# A nanobody against Clostridiaceae flagellin

The target is flagellin from Clostridiaceae.

Target sequence: MTFCALNTRLLTLTMYKSNLEYSITSISNKRQQIAYQTMNLANVDWESDPRVKQLQAMDSYLELQQKNLETQQKAASAELESMQKIVENNVKKDMTLNLTA

Starting nanobody, numbered sequentially along the chain: QVQLQESGGGLVQAGGSLRLSCAASGTTSSISNHGWYRQAPGKERELVAGILTRGQTGYADSVKSRFTISRDNAKNTVYLQMNSLKPEDTAVYYCAAFDKKPYWKIYWGQGTQVTVSS

All structures and binding effects described here are predictions, not measurements.

## The CDR loops at the target surface

Problem 1. For binding to the target, is the nanobody variant H34->R + T57->V + F98->W + K100->D an upgrade or a downgrade?

Solution. A predicted downgrade. In CDR3, K100 forms salt bridges with target D59 and E63, though it also lies near the positive target R31. D100 has no steady partner, and the two acids may repel it. W98 retains the packing on target M39 and W46, and positions 34 and 57 keep their contacts. No mutation is tested alone, and the starting design remains the parent sequence.

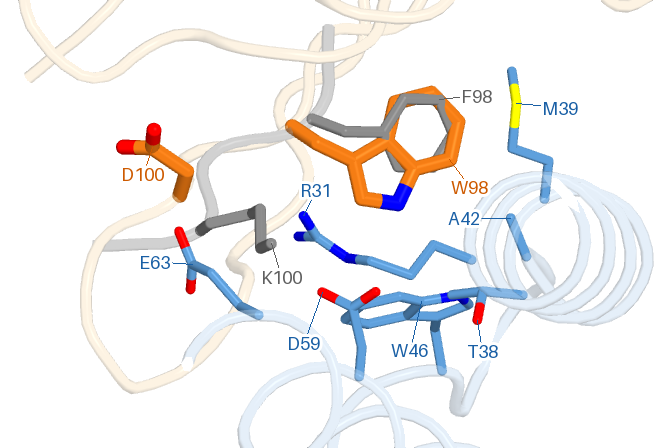
F98->W and K100->D, with old side chains gray, new ones orange, and target residues including M39, W46, D59 and E63 blue. Only one of the repeated predictions is pictured each time, with dashes for its possible hydrogen bonds; only those that persist from model to model count as bonds in the text.

Problem 2. Does the L52->I + I106->V variant bind the target more tightly than the parent sequence?

Solution. No; predicted binding is weaker. In CDR2, I52 keeps leucine's contacts with target Q32 and Y36 but loses A35. In CDR3, V106 still meets target W46 but no longer A42. Valine is one carbon smaller than isoleucine and may be too short to span both.

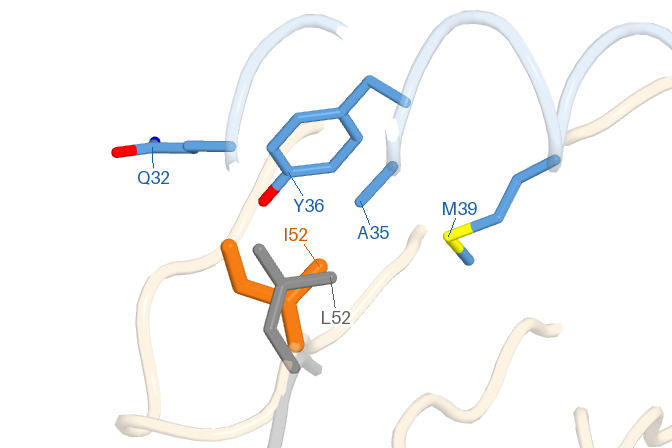
L52->I beside target Q32, A35, Y36 and M39.

Problem 3. Explain whether H34->Y + W104->Q gains or loses affinity compared with the parent sequence.

Solution. It loses predicted affinity. Binder W104 rests against target W46 and Q56, whereas Q104 keeps only W46. Position 34 grazes target M39 either way. The nanobody also shifts: its N33 gains target M39 and W46, and its L47 forms a backbone hydrogen bond to target Y36, but framework Y37 and R45 lose their hold on target M39, A42 and N43. The large indole may help set the binding orientation.

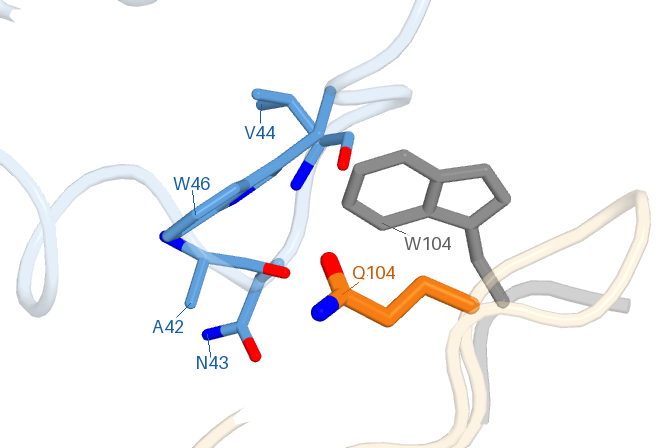
W104->Q near target A42, N43 and W46, with the old binder laid onto the new pose.

Problem 4. Give me a call on Q56->N + Y103->R: keep, cut, or indifferent?

Solution. Cut; modelled binding worsens sharply. In the parent sequence, Q56 lies against target Q32 and makes a backbone hydrogen bond with target Y36, while Y103 has no steady contact. The variant cannot be placed reliably, so contacts do not explain the size of the loss.

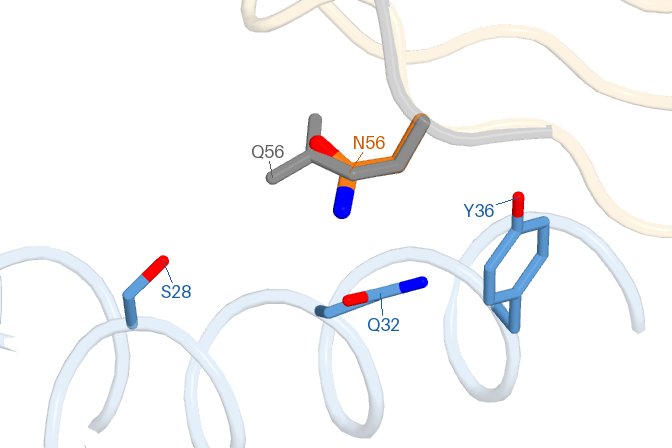
Q56->N laid onto the earlier pose, near target S28, Q32 and Y36.

Problem 5. What's the verdict on K100->L + W104->F?

Solution. Unfavorable, with much weaker predicted binding. Leucine cannot form the lysine's salt bridges to target D59 and E63, and phenylalanine offers target W46 and Q56 a smaller ring than tryptophan does. No dependable pose emerges, and this trial cannot separate the two effects.

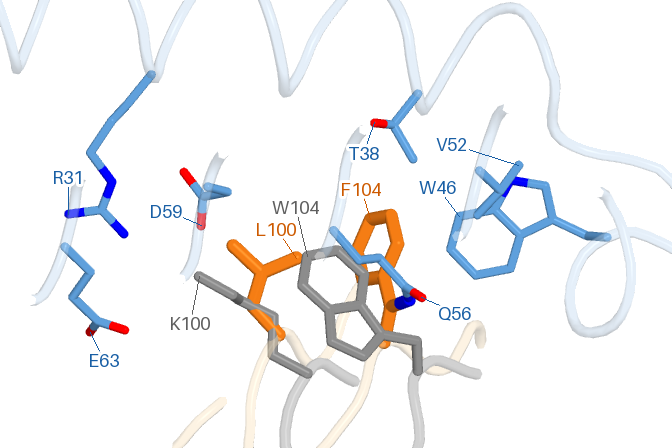
W104->F and K100->L with target W46, Q56, D59 and E63.

## The surface around target Y36 and M39

Problem 6. Is the L52->W + I106->V variant worth pursuing for binding?

Solution. No, it is expected to bind worse. Binder L52 sits against target Q32, A35 and Y36, where tryptophan may be too bulky. The shortened side chain at 106, shared with trial 2, could also be responsible. The variant's placement is too uncertain to decide.

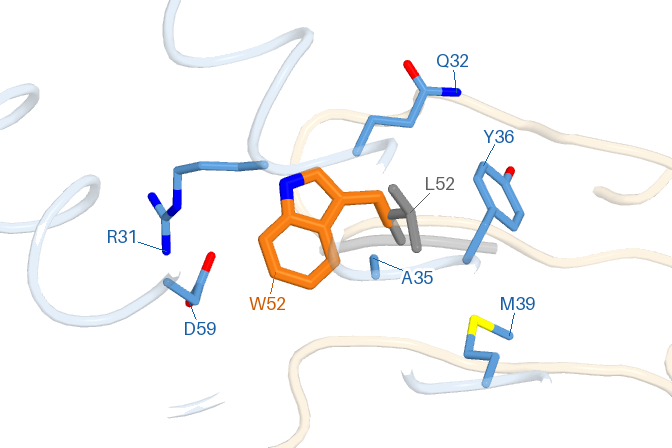
L52->W beside target Q32, A35 and Y36.

Problem 7. Is G50->V + W104->F an upgrade or a downgrade for binding?

Solution. A large predicted downgrade, with no trustworthy pose. Binder G50 just brushes target Y36 and M39, so a branched side chain might crowd that spot. W104->F has now appeared in two heavy losses, suggesting, without proving, that phenylalanine is a poor substitute beside target W46.

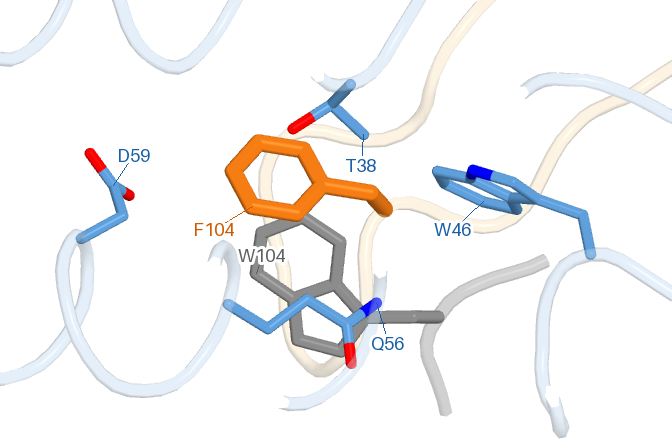
W104->F among target T38, W46, Q56 and D59.

Problem 8. Does H34->K + L52->G bind more tightly than the parent sequence?

Solution. No; computed binding is far weaker. Glycine removes the entire side chain that meets target Q32, A35 and Y36, and lysine brings a charge near the hydrophobic target M39. Either could be costly, but the variant settles into no clear position.

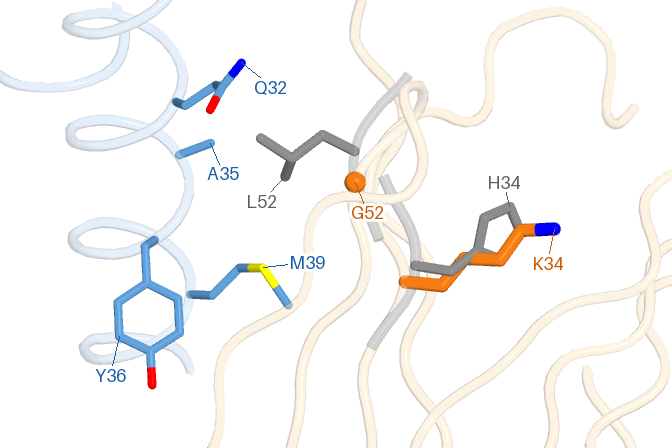
L52->G and H34->K with target Q32, A35, Y36 and M39.

Problem 9. Explain whether L52->A + G58->A + F98->Y + I106->Q gains or loses affinity.

Solution. It loses a great deal of predicted affinity, and its pose is unresolved. In the parent sequence, F98 and I106 together cover target M39, A42 and W46, a nonpolar patch that probably suits a hydroxyl or an amide poorly. The alanines also trim binder L52 and replace G58, whose backbone hydrogen bonds to target Y36, so the cause may be shared.

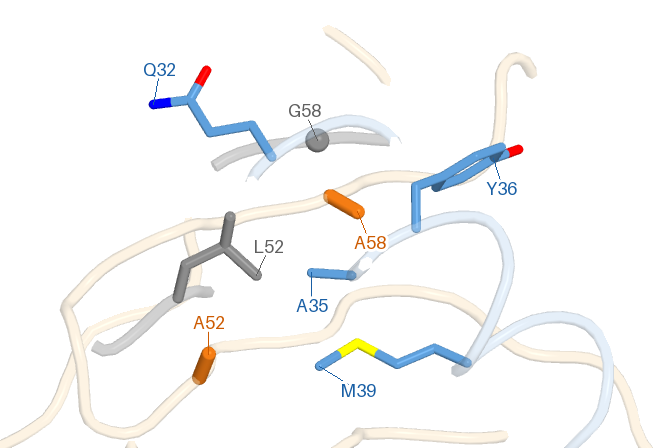
L52->A and G58->A near target Q32, A35 and Y36.

Problem 10. Make a call on G35->R + I106->L: keep, cut, or indifferent?

Solution. Cut; predicted binding falls steeply. Binder G35 lightly touches target M39, and there may be no room there for a long, charged arginine. Leucine at 106 stays hydrophobic but presents a different shape to target A42 and W46. Without a reliable pose, both explanations are tentative.

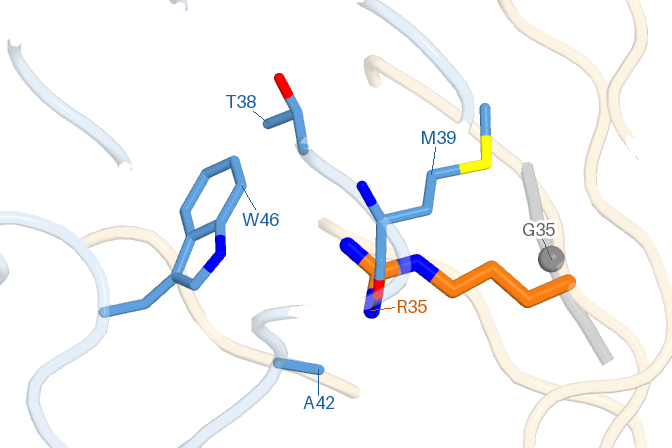
G35->R with target T38, M39, A42 and W46.

Problem 11. What's the verdict on G35->Y + G50->Y + R54->N + K100->H?

Solution. Strongly unfavorable for modelled binding, with no convincing placement. Two binder glycines near target M39 become large rings, which could stop the surfaces from closing together. The variant also replaces the side chains that form salt bridges, R54 with target E70 and K100 with target D59 and E63, though this trial cannot show whether those matter.

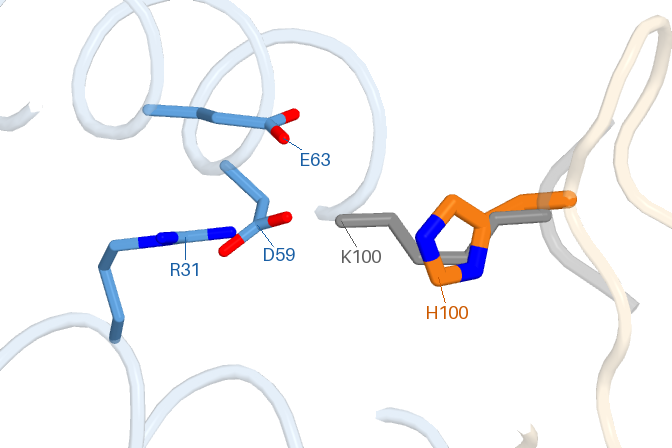
K100->H laid onto the earlier pose, near target R31, D59 and E63.

## CDR3 and the target around T38 and W46

Problem 12. Is Q56->N + K100->L + P102->G + Y103->R worth pursuing for binding?

Solution. Yes, it is predicted to bind better, and it becomes the parent sequence. L100 gives up the salt bridges, removes the like charge near target R31, and nestles against target A35, T38 and W46. Binder F98 and W104 also gain target T38. G102 grazes target Q56, and R103 has no steady contact. In CDR2, N56 only skims target Q32 and Y36, G58 loses its hydrogen bond, and R54 trades target E70 for a hydrogen bond to target S28.

A larger hydrophobic cluster plausibly outweighs the lost polar contacts. Three of these mutations appear in the heavy losses of trials 4 and 5, so context matters. Keeping W104 and loosening the loop with glycine may let L100 fit, but neither effect is isolated.

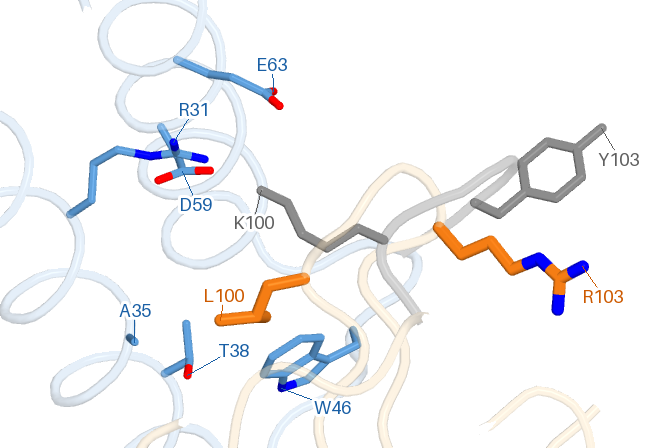
K100->L and Y103->R with target R31, A35, T38, W46, D59 and E63.

Problem 13. Against the new parent sequence, is R54->S + F98->D + G102->A + I106->V an upgrade or a downgrade?

Solution. A severe predicted downgrade, leaving the pose undetermined. The likeliest cause is D98, which puts a charge where phenylalanine covers target T38, M39 and W46. The other mutations may weaken the hydrogen bond to target S28, restrict the CDR3 loop and thin the packing on target A42.

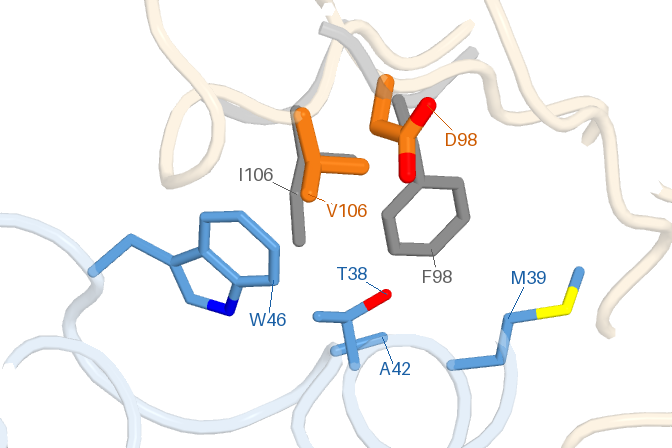
F98->D and I106->V laid onto the earlier pose, with target T38, M39, A42 and W46.

## CDR2 and the target helix around Q32

Problem 14. Does L52->F + N56->L + L100->I + K105->P bind more tightly than the parent sequence?

Solution. No; expected binding is much weaker, and no reliable complex is modelled. F52 adds bulk and L56 removes an amide, both beside target Q32. In CDR3, I100 changes the branching against target A35, T38 and W46. K105 hardly reaches target W46, but proline there could distort the backbone between binder W104 and I106.

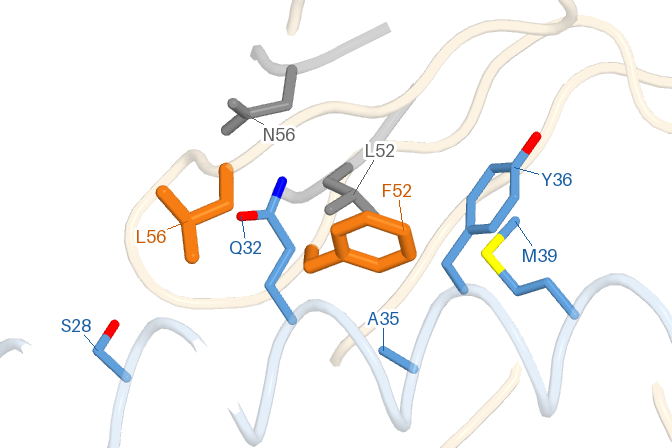
L52->F and N56->L near target S28, Q32, A35 and Y36.

Problem 15. Explain whether N33->S + G50->M + L52->V + G102->M gains or loses affinity.

Solution. It loses computed affinity. Binder M50 gains packing on target Y36 and M39, as N56 does on target Q32. However, V52 loses target A35, F98 loses target T38, S33 gives up light contact with both, and M102 no longer brushes target Q56. Filling the space at position 50 may come at the expense of the fit elsewhere.

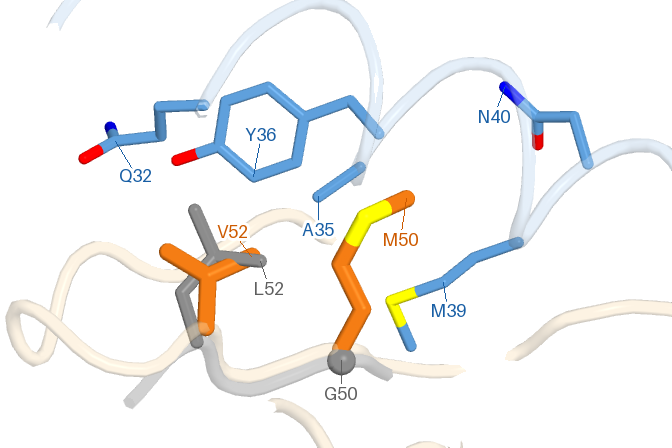
L52->V and G50->M with target Q32, A35, Y36 and M39.

Problem 16. Give me a call on L52->H + R54->N: keep, cut, or indifferent?

Solution. Keep; predicted binding improves, and both mutations are carried forward. H52 stays against target Q32 while losing A35 and Y36. N54 hydrogen bonds to target Q32, replacing the arginine's bond to target S28. Polar side chains gathered around a glutamine amide may be worth more than the lost packing, though neither mutation can take sole credit.

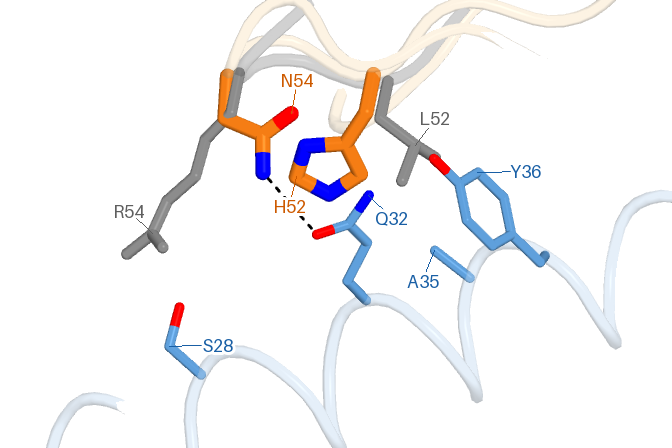
L52->H and R54->N beside target S28, Q32, A35 and Y36.

## The whole interface

The best design comes from trial 16 and carries L52->H + R54->N + Q56->N + K100->L + P102->G + Y103->R. It is predicted to bind far better than the start, with moderate confidence in the modelled interface.

Final sequence: QVQLQESGGGLVQAGGSLRLSCAASGTTSSISNHGWYRQAPGKERELVAGIHTNGNTGYADSVKSRFTISRDNAKNTVYLQMNSLKPEDTAVYYCAAFDLKGRWKIYWGQGTQVTVSS

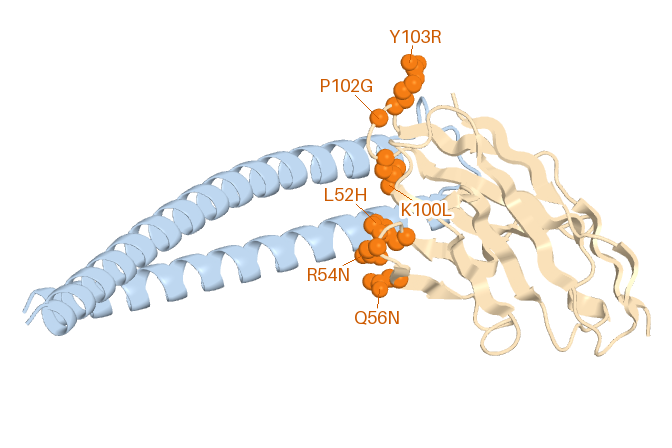
The final complex, with the target pale blue, the binder pale orange and the mutated side chains as orange spheres.

The predictions favor a hydrophobic CDR3 over target A35, T38, M39, A42 and W46: phenylalanine at 98, leucine at 100, tryptophan at 104 and isoleucine at 106. All four meet target W46, and W104 also reaches target L55, Q56 and D59. The unmutated framework supports them, with Y37, L47 and W108 covering target M39 and A42, Y37 hydrogen bonding to the M39 backbone, and R45 making a backbone hydrogen bond with target N43. Around target Q32, the predictions favor a polar CDR2, with histidine at 52 and asparagines at 54 and 56.

They disfavor variants with an acid at binder position 98 or 100, a smaller side chain at 104, a replacement for I106 or H34, or added bulk at G35 or G50. Because every trial combines mutations, these are trends, and a mutation from a losing combination can still belong in a better design.